The target is a DsrE family protein from a Clostridiaceae bacterium, or possibly one domain of it. The binder is a nanobody.

Target sequence: MKENYRKVIFHIDEIEKWTVLLANLGNLLVDQTTTGWSVDVLVNGAAAKVFKNNLKDDLYIEKMAVLSDQGVKFTVCNNSLRGLTIAPADLPAFLTVVPTGVVYLVQQQADGYAYIKP

Starting nanobody: QVQLVESGGGLVQAGGSLRLSCAASGSILEIYLAGWYRQAPGKERELVAAILRSGRTYYADSVKGRFTISRDNAKNTVYLQMNSLKPEDTAVYYCNFMAVIDVGTRSGVRDYWGKGTPVTVSS

Here is the predicted structure of the unmutated complex.
């Protein structure tokens, strides 16, 4: 029996995982079997530091913007933003802020999203 | 199948110049952004220069005024002109493209990395 997942949520909470996450998203988006999938990303914890202090030494925000134009939904936990003293007004426009990241993860999985943590 | 091939590295004396090239093989429809990274032994990889979809460029402070990134979209190639080289520029240089490819009835976007080209600057 073959299960056909049409929805996936990636969870990143470690700053050092951005490169592998972006590679996984790219691999997924060019696979012909994933056409029409809903692709979601939750950012929380230390991974949200990417939105603080414009990290010129890496192109993570620019790459996320390209992936968002391709239909990837990026979300960030508001509790993580508060803990890092990041103002929502300073966030890139493509980001959606959710009140509580773990609640969002539970809700999406209950709605049939497969869960992947790189 | 897309592959990135770096060339132009090697050994050069301080004050000299090198031009790195990164060419994509295979079917790329468009390059959205490209960057050059470097990694010296025992150090983390760092972004050296980037050229965005708009044509805007970024340079690390350590290379501003000495390095120039450019691209030739007709050849799917990105260049890094490195002038006034210093021993501190010694590293393996990696190119990175975020590019559009044709995936059957749709297009997809993927991040591609080169295998690296070593640059050694001697005094």

The site is largely helical. On the target, one stretch presents Gly26, Asn27 and Val30, followed by a loop running through Thr35. Another mixes hydrophobic Leu59, Val66 and Leu67 with charged Glu62, Lys63 and Asp69.

Numbering runs sequentially along each chain, without an antibody scheme, and every replacement is in the binder. All structures and changes in binding here come from computation, with no measurement to confirm them.

True or false: Tyr58→Phe in CDR2, with Val103→Ala and Gly108→Asp in CDR3, would improve on the starting design's binding.

Prediction: False; it would strongly disfavor binding. Phe lacks the hydroxyl with which Tyr58 can hydrogen-bond to the backbone of the target's Lys56. Ala shortens a side chain resting on the target's Val30, and Asp puts a charge near that same hydrophobic residue. The mutant has no reliable pose, so these possible causes cannot be separated.

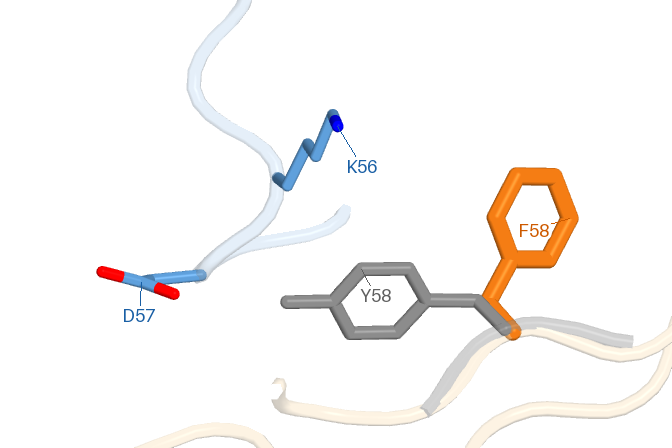
Tyr58→Phe laid onto the earlier pose beside the target's Lys56 and Asp57, with the old side chain gray, the new one orange and target residues blue. The close-ups each come from a single predicted structure, whose polar contacts are dashed; the text counts only contacts that most of the models share.

Does combining Tyr58→Gln, Val103→Ser and Arg110→Asn hurt or help binding?

Prediction: Neither, and the starting design remains the best design so far. Gln58 gives up the target's Lys56, while Ser103 trades packing on Val30 for a backbone hydrogen bond to the target's Gln32. In CDR3, Asn110 does what Arg does, lying against the target's Gly26 and Val30 and hydrogen-bonding to Asn27. That job apparently needs no positive charge.

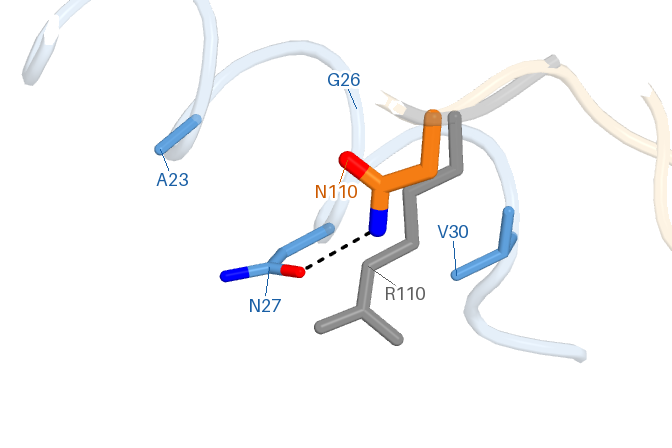
Arg110→Asn with the target's Ala23, Gly26, Asn27 and Val30.

Would Asn96→Asp and Met98→Ile, both in CDR3, likely compromise the binder's hold?

Prediction: Yes, they would likely weaken it. Asp96 turns a hydrogen bond with the target's Lys63 into a salt bridge, which sounds attractive. But Met98 spans the target's Lys63, Val66 and Leu67, and the shorter, branched Ile misses Leu67. Lost packing may outweigh the new charge pair.

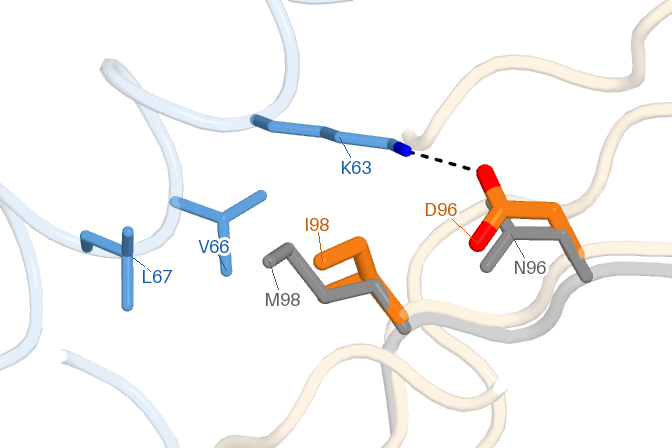
Met98→Ile and Asn96→Asp with the target's Lys63, Val66 and Leu67.

Is the nanobody a worse binder than the best design so far after Thr57→Leu, Met98→Asp and Arg110→Gln?

Prediction: Yes, it binds worse. Leu57, in CDR2, only grazes the target's Leu55, where Thr has no steady contact. Asp98 abandons the target's Val66 and Leu67, as one might expect of a short, charged group facing hydrocarbon. Gln110 loses the hydrogen bond to the target's Asn27, and the binder's Asn96 loses its bond to Lys63. Any of these losses could contribute.

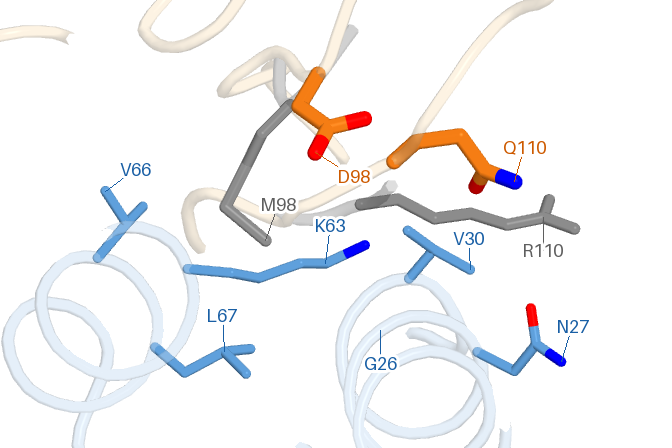
Arg110→Gln and Met98→Asp with the target's Gly26, Asn27, Val30, Lys63, Val66 and Leu67.

True or false: relative to the best design so far, Val109→Arg in CDR3 would favor binding.

Prediction: False; it would disfavor binding. Val109 sits against the target's Val66 and Gln70. Arg keeps Val66, makes a backbone hydrogen bond to Gln70 and forms a salt bridge with Asp69. However, the pose shifts, and although new framework contacts appear, the binder's Met98 leaves the target's Leu67 and Leu33 leaves Lys63. Accommodating the long side chain seems to cost more than it earns.

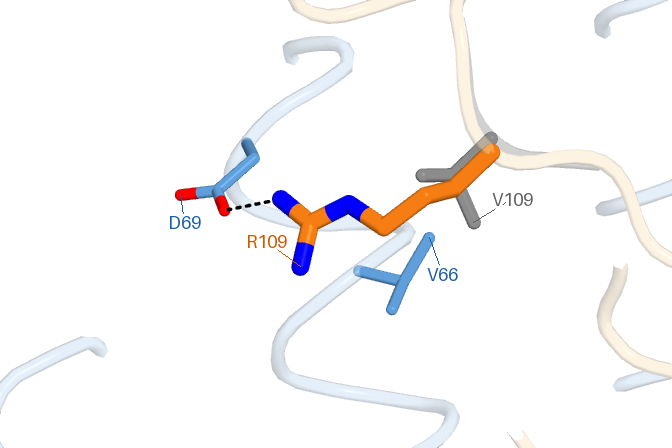
Val109→Arg with the target's Val66 and Asp69, the old binder laid onto the new pose.

Say whether Leu33→Tyr in CDR1, together with Arg110→Tyr, hurts or helps binding.

Prediction: It hurts badly. Leu33 normally fits against the target's Glu62 and Lys63, and Arg110 against the helix bearing Gly26. Rigid rings might crowd either spot, but with no dependable pose for the mutant, there are no contacts to confirm this.

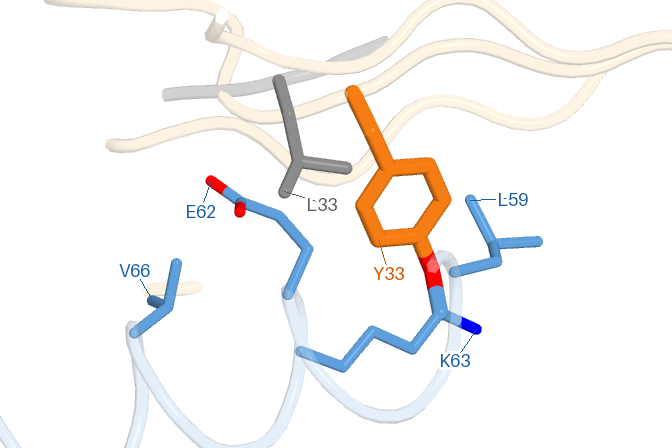
Leu33→Tyr with the target's Leu59, Glu62, Lys63 and Val66.

Would Tyr58→Trp, Asn96→Tyr and Arg110→Asn likely loosen the binder's grip?

Prediction: Yes, probably. Asn110 again preserves the contacts of Arg, so suspicion falls elsewhere. Trp58 touches the target's Lys56 without the hydrogen bond. Tyr96 lies against the target's Leu59 and Lys63 instead of hydrogen-bonding to the lysine, and the binder's Asp111 loses its salt bridge there too. Stripping Lys63 of these polar partners is a plausible cost.

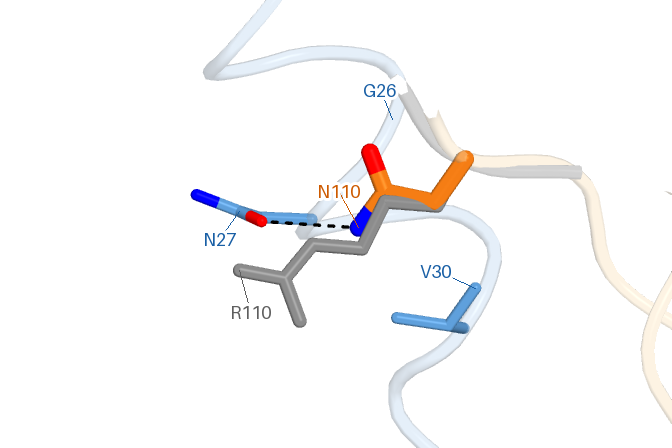
Arg110→Asn with the target's Gly26, Asn27 and Val30.

Do Leu33→Pro, Tyr58→Ser and Arg110→Leu make a worse binder than the best design so far?

Prediction: Yes, it binds worse. Pro33 keeps the target's Glu62 and Lys63 and adds Leu59, but little Ser58 loses Lys56. Leu110 still covers the target's Gly26 and Val30, yet has no polar group for Asn27. The binder's Arg106 also loses its hydrogen bond to the target's Thr35. New contacts from CDR2 apparently do not compensate.

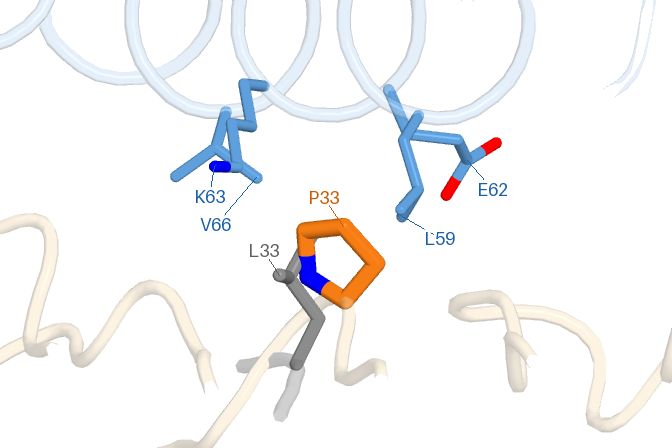
Leu33→Pro with the target's Leu59, Glu62, Lys63 and Val66.

True or false: Tyr58→Arg would favor binding over the best design so far.

Prediction: True, and this mutant becomes the best design so far. Position 58 lets go of the target's Lys56 and forms a salt bridge with Glu62. A long, positive side chain suits this acidic neighborhood, offering something Phe, Gln, Trp and Ser cannot. The binder's Leu33 also gains the target's Val66, and framework Arg45 hydrogen-bonds to the target's Thr19.

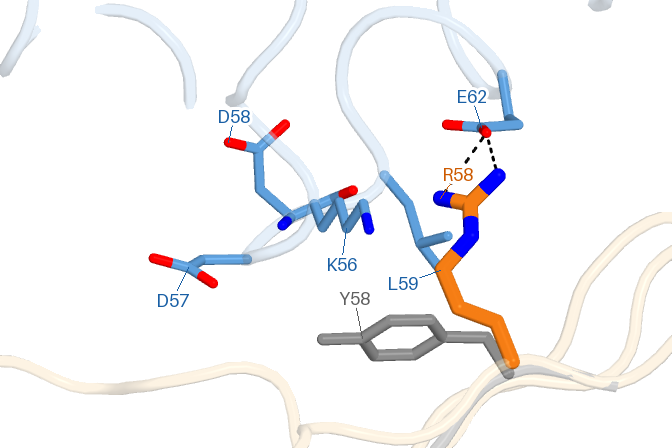
Tyr58→Arg with the target's Lys56, Asp57, Asp58, Leu59 and Glu62.

With Arg58 in place, does Arg110→Ile hurt or help?

Prediction: It hurts greatly. Ile retains the target's Val30 but loses both Gly26 and the hydrogen bond to Asn27. The binder's Leu33 and Arg106 shed some packing as well. Since this replacement comes alone, it is good evidence that position 110 matters, probably because it must both lie along the helix and supply a polar partner.

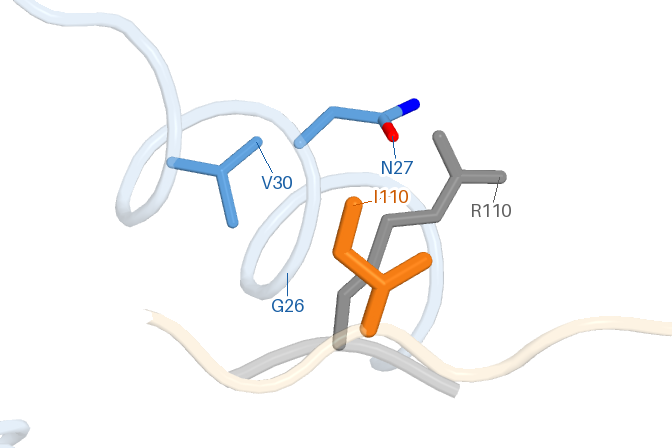
Arg110→Ile with the target's Gly26, Asn27 and Val30.

Would Tyr32→Asp and Leu33→Gln in CDR1, plus Arg110→Met, likely compromise the hold?

Prediction: Yes, and severely. Asp32 still meets the target's Val66, but offers a charge in place of a ring. Gln33 hydrogen-bonds to the backbone of the target's Glu62 while surrendering Lys63 and Val66. Met110 fits along the helix without bonding to Asn27, and the binder's Met98 slips off Leu67. Hydrophobic and polar contacts both suffer, so no single replacement can be blamed.

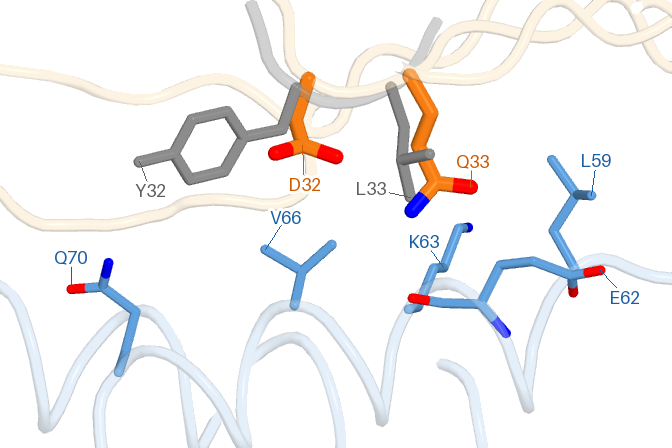
Leu33→Gln and Tyr32→Asp with the target's Leu59, Glu62, Lys63, Val66 and Gln70.

Is binding worse than in the best design so far after Val100→Leu, Asp102→Lys and Ser107→Thr, all in CDR3?

Prediction: No, it is better, and all three are carried forward. Positions 100 and 102 have no lasting target contact before or after, and Thr107 merely brushes the target's Val30 and Gln70. Their neighbors rearrange: the binder's Thr105 hydrogen-bonds to the target's Gln32, and Arg106 gains Val30 and Gln32, while Ile101 and Arg110 leave Val30. The loop may settle more favorably, but the contacts do not clearly explain the gain.

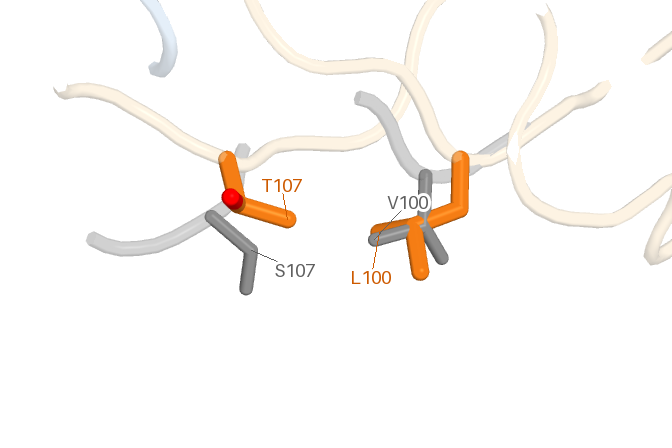
Ser107→Thr and Val100→Leu, with no target residue near enough to be drawn.

True or false: Met98→Thr would strengthen the binding of this updated design.

Prediction: False; it would weaken it greatly. Thr hardly reaches the target's Lys63 and loses Val66 and Leu67 altogether. The binder's Leu33 comes off Val66 too, and Arg110 off Gly26. This lone replacement supports what Ile and Asp suggest: the patch seems to need the length and hydrophobicity of Met.

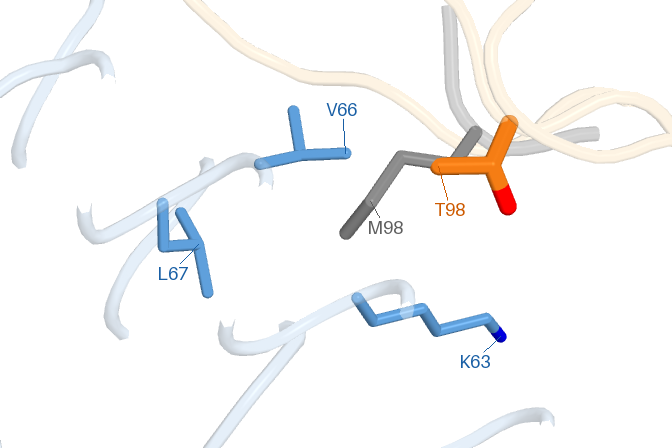
Met98→Thr with the target's Lys63, Val66 and Leu67.

Say whether Ala34→Pro in CDR1, with Arg110→Lys, hurts or helps binding.

Prediction: It helps, and both join the best design so far. Lys110 keeps the target's Gly26 and the hydrogen bond to Asn27, and recovers Val30, a good match for a flexible hydrocarbon stem with a polar tip. Pro34, like Ala, makes no steady contact, though it may stiffen the backbone. The binder's Ile101 regains Val30 and Arg53 gains Val66, while hydrogen bonds to the target's Gln32 disappear. Either replacement could be responsible.

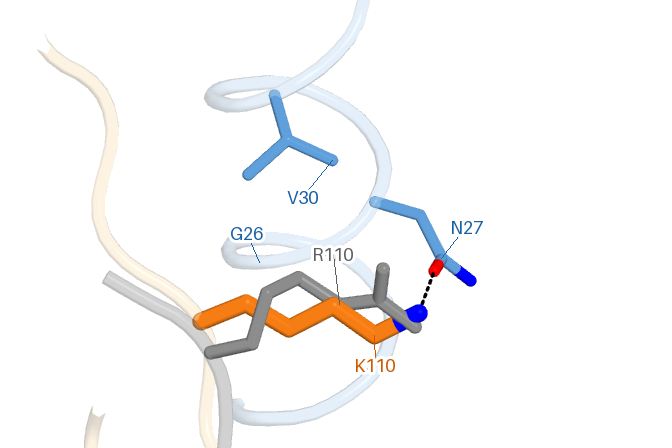
Arg110→Lys with the target's Gly26, Asn27 and Val30.

Would Leu33→His, with Leu52→Tyr and Arg53→Met in CDR2, likely weaken the hold?

Prediction: Yes, it likely would. His33 hydrogen-bonds to the target's Glu62 but leaves Lys63, and Tyr52, replacing a lightly engaged Leu, bonds to the target's Asp58. Neutral Met53, however, forfeits the salt bridge to the target's Asp69 and most packing on Val66, and the binder's Arg58 loses its bridge to Glu62. The new hydrogen bonds seem a poor exchange.

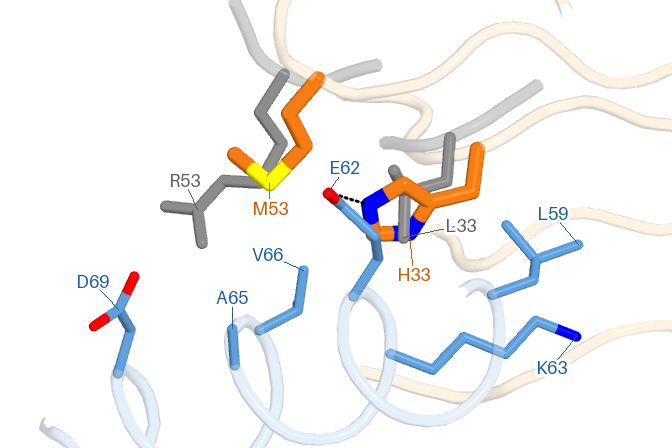
Leu33→His and Arg53→Met with the target's Leu59, Glu62, Lys63, Val66 and Asp69.

Do Leu33→Ile, Val103→His and Arg106→Lys leave a worse binder than the best design so far?

Prediction: Yes, it binds worse. Ile33 adds the target's Val66, but His103 swaps packing on the target's Val30 and Gln32 for a backbone hydrogen bond to Gln32. In CDR3, Lys106 keeps the bonds to the target's Thr34 and the backbone of Leu29 and Asp31, yet loses Thr35, perhaps because it lacks arginine's broad tip. The binder's Arg53 also switches from Asp69 to Glu62, and Arg58 loses its salt bridge.

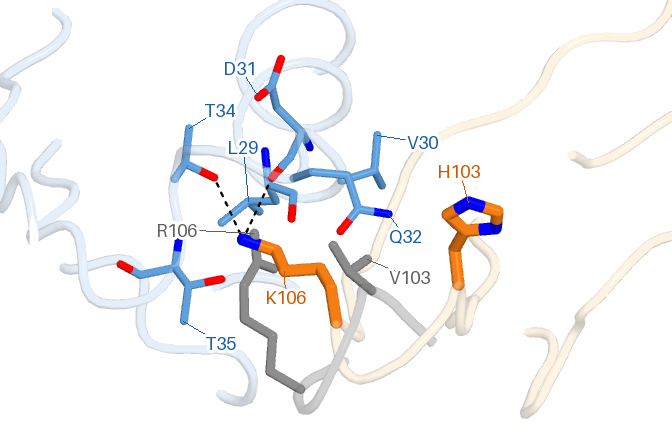
Arg106→Lys and Val103→His with the target's Leu29, Val30, Asp31, Gln32, Thr34 and Thr35.

The best design overall carries Ala34→Pro, Tyr58→Arg, Val100→Leu, Asp102→Lys, Ser107→Thr and Arg110→Lys. It is predicted to bind far better than the start, with a confidently modelled interface.

Final nanobody: QVQLVESGGGLVQAGGSLRLSCAASGSILEIYLPGWYRQAPGKERELVAAILRSGRTRYADSVKGRFTISRDNAKNTVYLQMNSLKPEDTAVYYCNFMALIKVGTRTGVKDYWGKGTPVTVSS

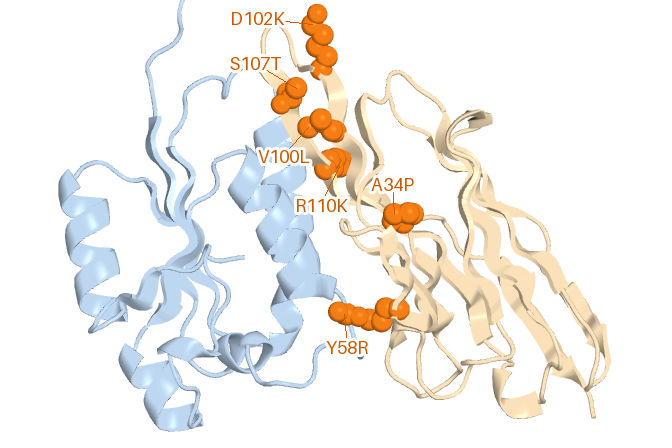
The whole final complex, with the target pale blue, the binder pale orange and side chains that differ from the start as orange spheres.

So what does this target want? The predictions most clearly favor three features in the binder. Position 98 needs a long hydrophobic side chain, Met among those tried, spanning the target's Lys63, Val66 and Leu67. Position 110 needs one that lies against the target's Gly26 and hydrogen-bonds to Asn27, such as Lys or Arg. Position 58 does best with Arg, paired with the target's Glu62.

On less direct evidence, they favor keeping the binder's Tyr32 and Leu33 against the helix bearing Val66, Arg53 paired with the target's Asp69, Asn96 and Asp111 around its Lys63, and Arg106 on the loop ending at Thr35. Avoid short side chains at 98, purely hydrophobic ones at 110, and Arg in place of the compact Val109. In these predictions, a new salt bridge or hydrogen bond is no guarantee of improvement when it disturbs the contacts already there.